User: How can a small binder grip an exposed helical surface where aromatic and aliphatic side chains lie among charged and polar ones? The target is the bacterial flagellar protein FliJ.

Target sequence: MSSLNALMVAIDAASRKRDEARQAVQERQRSQQAAQAQMDQLQHYVQEMQARWGVQQNQSVQPEVMFHQYQFMDRLQHAIGLQTRVLADLAIRLEAAQKALMACELRVSSLRKVVEVRRRDLALGQMRREQKETDERAAIQFFRRSFGLTFQEA

Starting minibinder, 63 residues: MESRESKLFKLLNKALDLADRDPEAARRIFRRLWRRISGNPDLRREVRMFFRLFEFMVSQRKA

Computed backbone of the complex, before any changes:
Amino acid sequence: MSSLNALMVAIDAASRKRDEARQAVQERQRSQQAAQAQMDQLQHYVQEMQARWGVQQNQSVQPEVMFHQYQFMDRLQHAIGLQTRVLADLAIRLEAAQKALMACELRVSSLRKVVEVRRRDLALGQMRREQKETDERAAIQFFRRSFGLTFQEA
Amino acid sequence: MESRESKLFKLLNKALDLADRDPEAARRIFRRLWRRISGNPDLRREVRMFFRLFEFMVSQRKA
Repeated sequence: MSSLNALMVAIDAASRKRDEARQAVQERQRSQQAAQAQMDQLQHYVQEMQARWGVQQNQSVQPEVMFHQYQFMDRLQHAIGLQTRVLADLAIRLEAAQKALMACELRVSSLRKVVEVRRRDLALGQMRREQKETDERAAIQFFRRSFGLTFQEA
Repeated sequence: MESRESKLFKLLNKALDLADRDPEAARRIFRRLWRRISGNPDLRREVRMFFRLFEFMVSQRKA
């Protein structure tokens, strides 16, 4: 009984750690989704600028204005490069969190299997003790009849 | 004589240069420019796009 209680305490502790790991995965997934949304926005601006500047090539535009537009595009491409690195880092961190969760889930599953085996062994032992007690009562009853009949004849 | 549009883009790029050092100064530039161009939707679109890139640059510093 006390060893089974210790196993149940261990399962509770492992389950709390698994729940924490699940929360960490969810937080990493939300961060990745937010960073991807930012990347999509940056890429949308690249497409918008390319479309608008294609139209402007058929119009009279001051060279200094065009220079500033190219400067903005350079900044935008640099930001995309930075966001690519952010997304790569988040992918690594999410994979690590997913591996940590997998380890926690395996530990909970392993402990639950140990508890199930322990419960089965305890149940089998109880059945053997009950059968032995039943057999002992039958043997005692047989002895009492035989011994009592012996004393009556004598 | 430098055009009003050319001066606008100079200030917008200056504001982006300030994103790392003094983002509050950059925000003041964006607010001032936004008020000045209230009657020109094409220029407002340009200012908004620059401001969105500025916001991204500031958010990268906090991450």

Advisor: It has to cover nonpolar surface while leaving polar groups with partners or access to water. Every structure and outcome here comes from computation, not experiment. Each variant is compared with the template, the best design so far.

User: Binder Lys10, in helix 1, rests against target His68. Is K10R a gain-of-affinity mutation?

Advisor: No, predicted affinity is essentially unchanged. Arginine meets the same histidine, suggesting that either long, positive side chain serves. The template keeps Lys10.

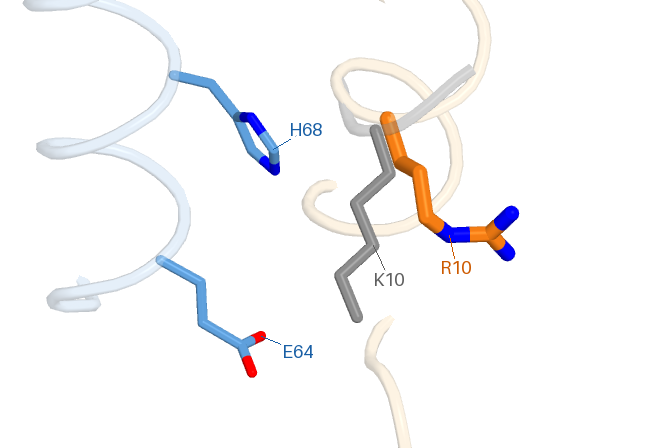
K10R beside target Glu64 and His68, with the old side chain gray, the new one orange and target residues blue. The close-ups each come from a single predicted structure, whose polar contacts are dashed; only those that persist from model to model count as bonds in the text.

User: In helix 1, binder Glu5 touches target Val65, and binder Phe9 touches target Val65 and His68. E5A/F9W: good idea or bad idea for binding?

Advisor: Good idea, predicted affinity rises. Ala5 only grazes target Val65, while Trp9 lies against target Trp53, His68 and Gln69. The larger ring plausibly covers more surface, though the mutations' effects cannot be separated here. Both enter the template.

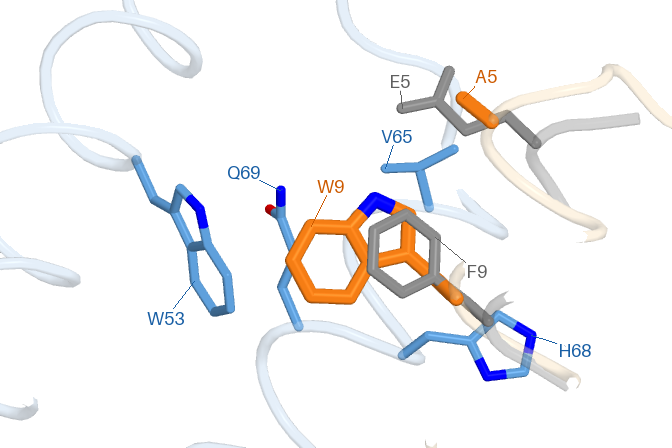
E5A/F9W with target Trp53, Val65, His68 and Gln69.

User: Binder Met49, in helix 3, contacts target Tyr45 and Phe72. Suppose M49L were present. Would this be a poorer binder?

Advisor: Yes, a poorer one in the prediction. Leucine reaches both rings too, so the contacts don't explain the loss. The binder keeps Met49.

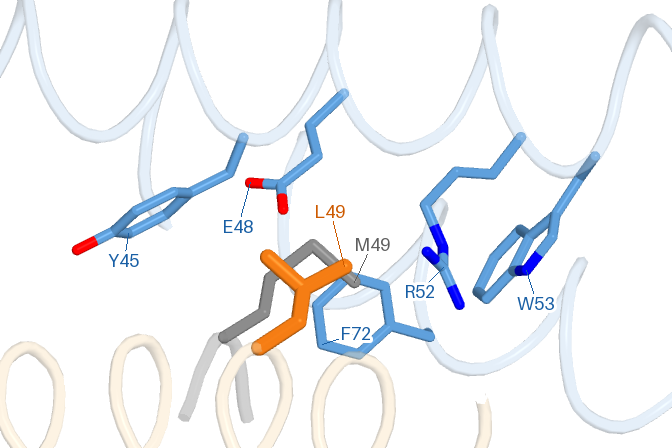
M49L with target Tyr45, Glu48, Arg52, Trp53 and Phe72.

User: Binder Leu16, in helix 1, sits against target Phe72 and Arg75. Is the L16I variant worse at binding than the template?

Advisor: Yes, it is predicted to be worse. Isoleucine keeps target Arg75 but loses Phe72. Branching next to the backbone may restrict its reach and suit the helix less well. Leu16 stays.

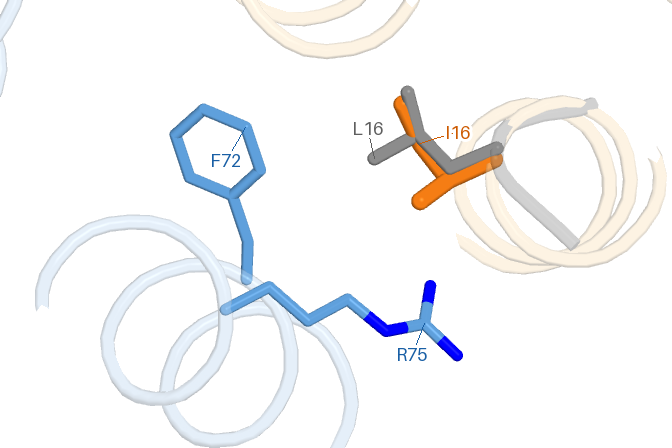
L16I with target Phe72 and Arg75.

User: Back at binder Met49, against target Tyr45 and Phe72, does M49V gain affinity?

Advisor: No, computed affinity is about the same. Valine touches both rings and the target's own Met49. A smaller nonpolar side chain apparently suffices, but the template is unchanged.

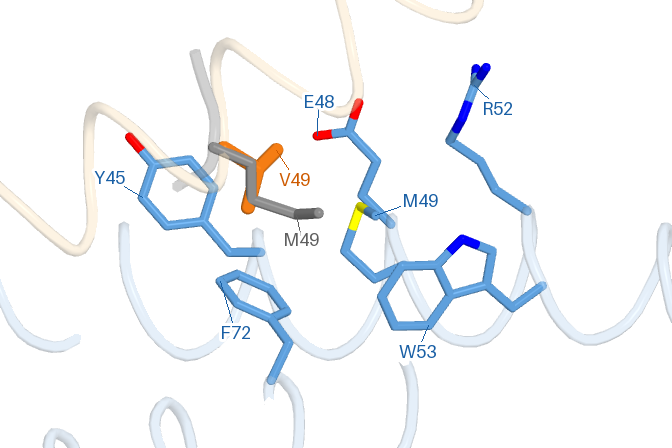
M49V with target Tyr45, Glu48, Met49, Arg52, Trp53 and Phe72.

User: And M49W, replacing that methionine beside target Tyr45 and Phe72 with a large ring: good idea or bad?

Advisor: Bad idea; modelled binding drops. Tryptophan retains both partners, adds target Glu48, Met49 and Arg52, and hydrogen-bonds to Glu48. Its bulk may strain the fit, since the contacts alone don't account for a loss. The binder retains methionine.

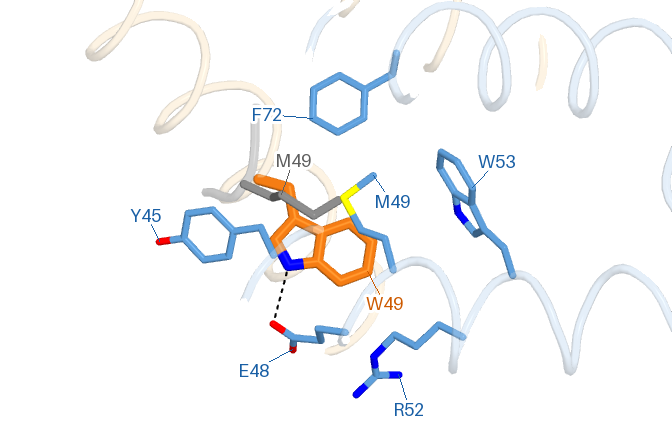
M49W with target Tyr45, Glu48, Met49, Arg52, Trp53 and Phe72.

User: Binder Phe50, in helix 3, leans on target Phe72. Suppose it became isoleucine, F50I. Would binding be poorer?

Advisor: Yes, far poorer by prediction. The variant cannot be placed reliably on FliJ, so its contacts are unknown. Isoleucine's branched shape might disturb the packing around helix 3. Phe50 stays.

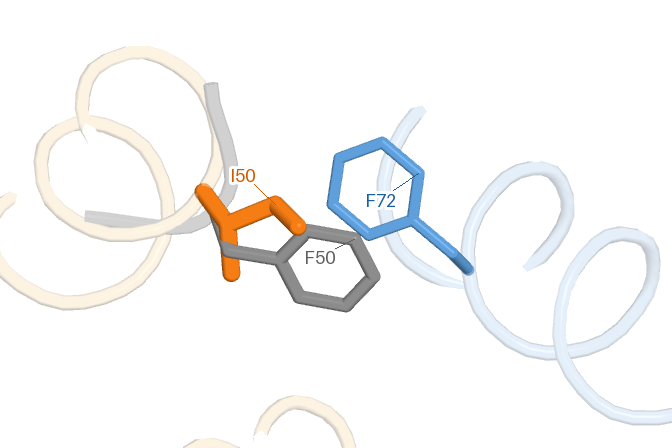
F50I with target Phe72.

User: Binder Asn13, in helix 1, touches target Gln71 and hydrogen-bonds to the backbone of target His68, while its own backbone bonds to target Arg75. Is N13H worse at binding than the template?

Advisor: No, it is predicted to be better. His13 lies against target Gln71 and Phe72, keeps the backbone bond to Arg75 and adds another hydrogen bond to that arginine. A polar ring probably suits this spot because it can both pack and bond. Elsewhere, binder Ser3 switches its hydrogen bond from target Gln62 to Glu64. N13H is carried forward.

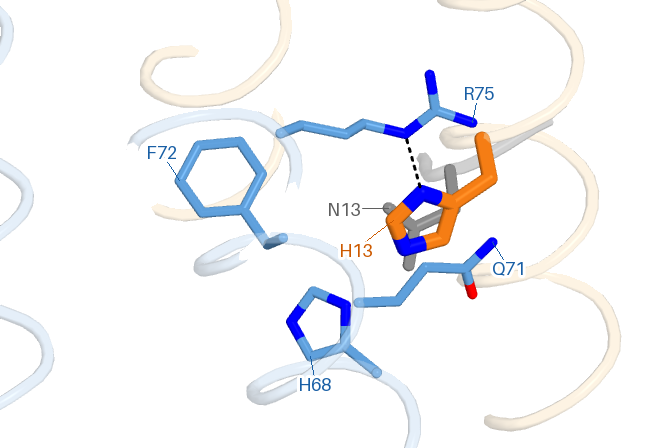
N13H with target His68, Gln71, Phe72 and Arg75.

User: Binder Glu46, in helix 3, forms a salt bridge with target Arg52. Is E46L a gain-of-affinity mutation?

Advisor: Yes, predicted affinity improves. Leucine gives up the bridge and settles against target Trp53, while binder Trp9 picks up target Met49 and Gln69. Covering an aromatic ring may be worth more than a charge pair that competes with water. Leu46 joins the template.

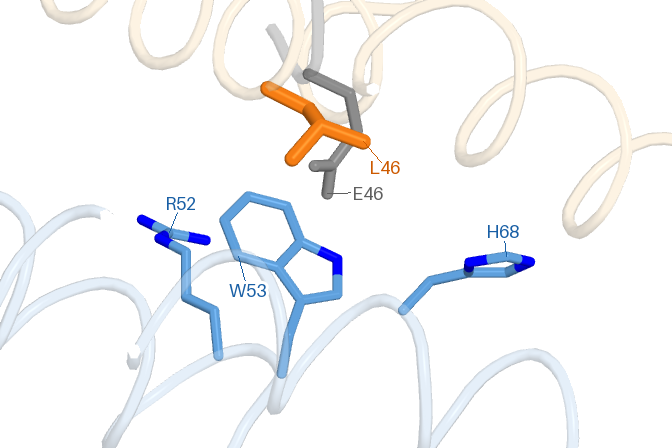
E46L with target Arg52, Trp53 and His68.

User: F50W enlarges the binder ring that meets target Phe72. Good idea or bad idea for binding?

Advisor: Bad idea; predicted binding falls sharply. No dependable arrangement of the complex emerges, so crowding by the larger ring is only a possible cause. The template keeps Phe50.

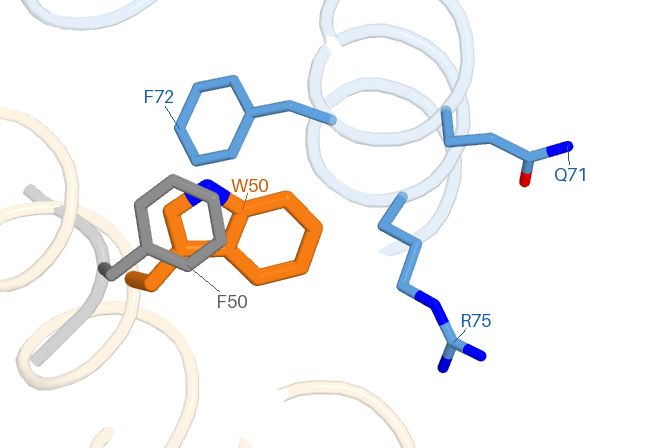
F50W with target Gln71, Phe72 and Arg75.

User: Along helix 3, binder Arg52 touches target Tyr45, binder Met57 has no steady partner, and binder Gln60 hydrogen-bonds to target Gln83. Suppose R52D/M57F/Q60M were present. Would the binder be poorer?

Advisor: No, it is expected to be better. Asp52 still touches target Tyr45 and hydrogen-bonds to it and to target Gln41. Phe57 covers target His78, Ala79 and Leu82, and Met60 reaches target Leu82 and Val86. The longer nonpolar interface and the new bonds could both help, but no single mutation can take the credit. All three enter the template.

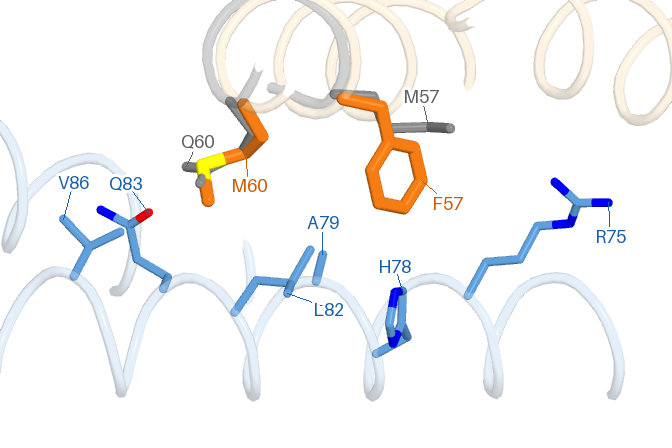
M57F and Q60M with target Arg75, His78, Ala79, Leu82, Gln83 and Val86.

User: Binder Phe54, in helix 3, makes no lasting contact with FliJ. Is the F54H variant worse at binding than the template?

Advisor: Yes, computed binding is worse. Histidine only brushes target Arg75, and binder Ser3 and Ser6 lose their hydrogen bonds to target Gln62 and His68, respectively. Phenylalanine may support the binder's own packing better than a polar ring does. It stays.

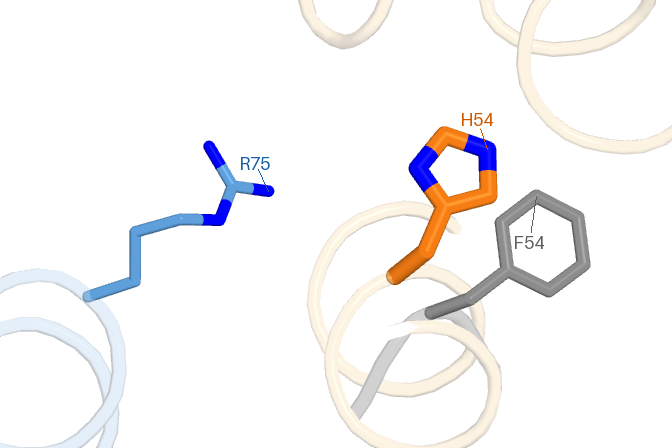
F54H with target Arg75.

User: In helix 3, binder Arg45 pairs with target Glu48 but lies near the positive target Arg52. Binder Asp52 bonds to target Gln41 and Tyr45, and binder Phe56 contacts target Gln38, Leu42, Ala79, Leu82 and Gln83. Does R45D/D52E/F56N gain affinity?

Advisor: No, it greatly reduces predicted affinity, leaving no trustworthy placement from which to read contacts. Losing the broad packing of Phe56 is a plausible cause, but a negative charge near target Glu48 or a longer acid at binder position 52 could also hurt. None is kept.

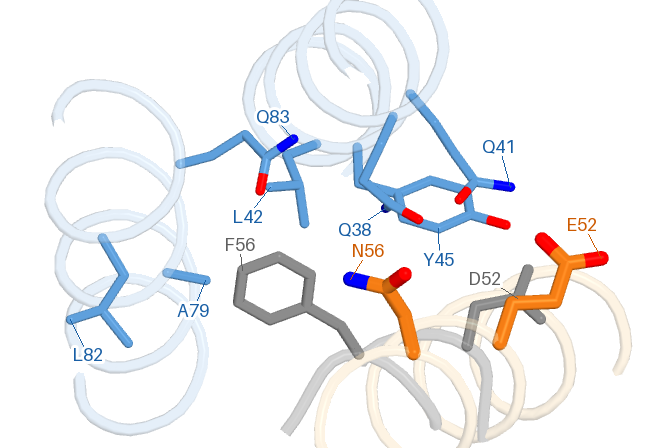
F56N and D52E, with the variant laid onto the template's pose, beside target Gln38, Gln41, Leu42, Tyr45, Ala79, Leu82 and Gln83.

User: F50A removes the binder ring that rests on target Phe72. Good idea or bad?

Advisor: Neither, really. Predicted binding holds steady. Alanine still touches target Phe72, and binder Leu16 regains contact with that ring. Given the isoleucine and tryptophan results, this position seems to tolerate lost volume better than an awkward shape or extra bulk. Phe50 remains in the template.

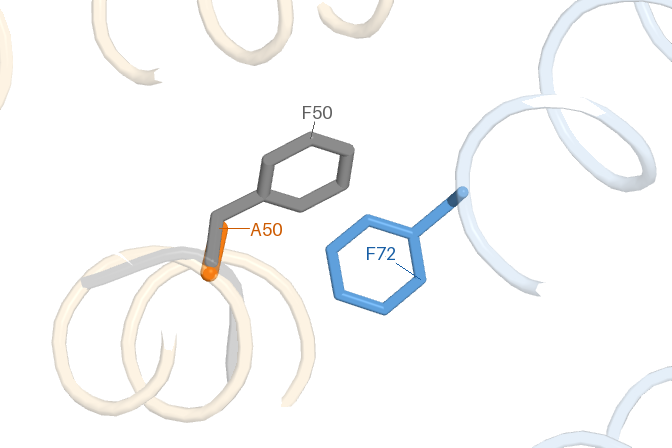
F50A with target Phe72.

User: Binder Ala5 grazes target Val65, while binder Lys7 in helix 1 and Asn40 in a loop have no steady target partners. With A5E/K7R/N40D, would the binder be poorer?

Advisor: No, it is modelled as about as good as before. Glu5 rests on target Val65, and the other two still lack steady contacts. Restoring glutamate at no apparent cost suggests, without isolating it, that F9W drives the earlier gain. The template stands.

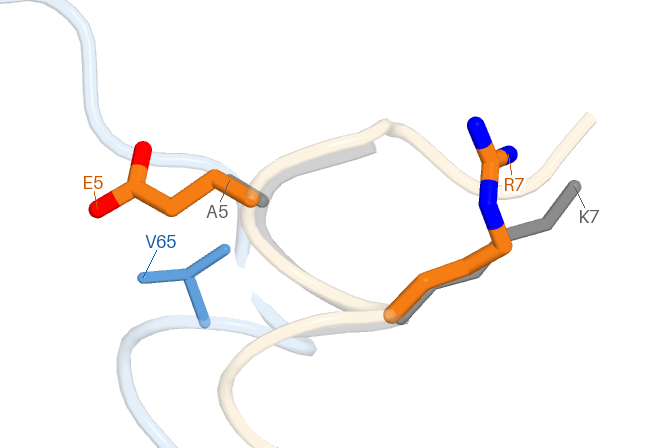
A5E and K7R with target Val65.

User: Binder Leu53, in helix 3, nestles among target Phe72, Arg75 and Leu76. Is L53F worse at binding than the template?

Advisor: Yes, worse in the prediction. Phenylalanine keeps those partners and adds target Leu42 and Ala79. However, binder Met49 loses target Phe72, binder Phe56 loses target Leu82, and binder Phe57 loses target His78. The ring may wedge its neighbours away. Leu53 stays.

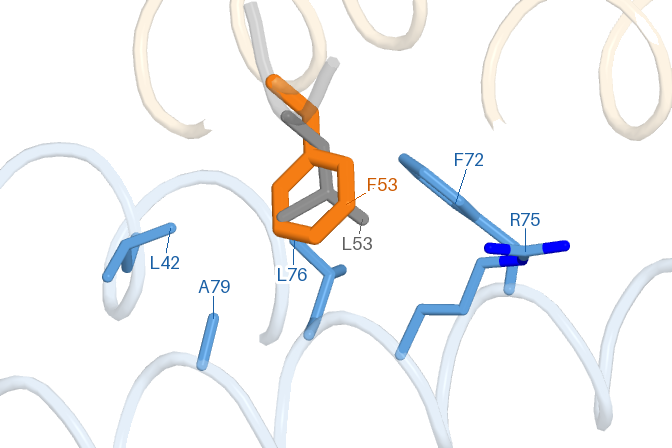
L53F with target Leu42, Phe72, Arg75, Leu76 and Ala79.

User: Binder Arg4 in helix 1 and Ile37 in helix 2 lack steady target contacts, and binder Ala5 skims target Val65. Is R4P/A5E/I37V a gain-of-affinity combination?

Advisor: No, predicted affinity hardly moves. Glu5 again meets target Val65, while Pro4 and Val37 find no lasting partners, probably because they lie outside the interface. These mutations are not carried forward.

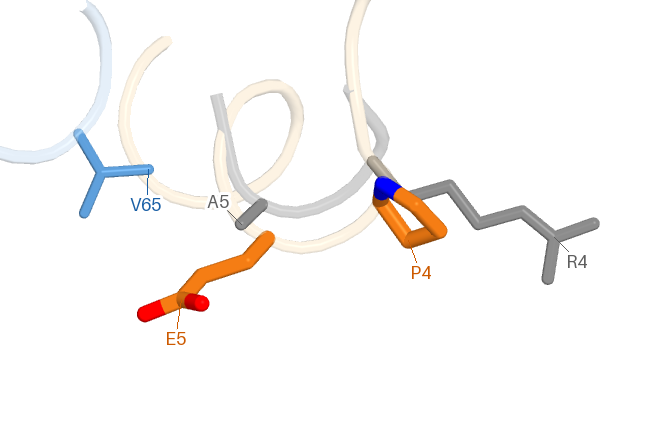
A5E and R4P with target Val65.

User: Which design comes out best overall?

Advisor: The template carrying E5A/F9W/N13H/E46L/R52D/M57F/Q60M. It is predicted to bind far better than the starting design, and its interface is modelled with confidence.

Final sequence: MESRASKLWKLLHKALDLADRDPEAARRIFRRLWRRISGNPDLRRLVRMFFDLFEFFVSMRKA

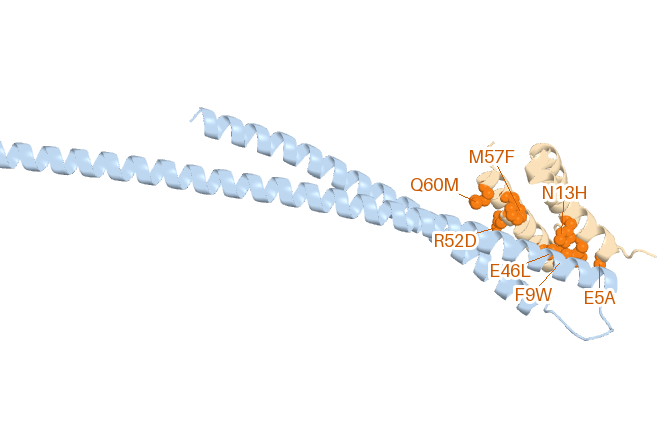
The final complex, with FliJ pale blue, the binder pale orange and side chains that differ from the start as orange spheres.

User: What does this target want from a binder?

Advisor: The predictions favor a long, closely fitted nonpolar strip with polar bonds along its edges. On binder helix 3, that means Leu46 against target Trp53, methionine or valine at 49 against target Tyr45 and Phe72, and Leu53 against target Phe72, Arg75 and Leu76. Binder Phe56, Phe57 and Met60 continue the strip over target Ala79, Leu82 and Val86, while binder Asp52 bonds to target Gln41 and Tyr45. Asp52, Phe57 and Met60 are supported only as a group.

On helix 1, they favor a large aromatic at binder position 9 near target His68, histidine at 13 to pack and hydrogen-bond, and leucine over isoleucine at 16. Binder Asp17 forms a salt bridge with target Arg75, though no variant tests it.

They disfavor leucine or tryptophan at binder position 49, isoleucine or tryptophan at 50, phenylalanine at 53, histidine at 54, and the R45D/D52E/F56N combination. Around target Phe72, fit appears to matter more than size: a bigger side chain can touch more of FliJ and still lower predicted affinity.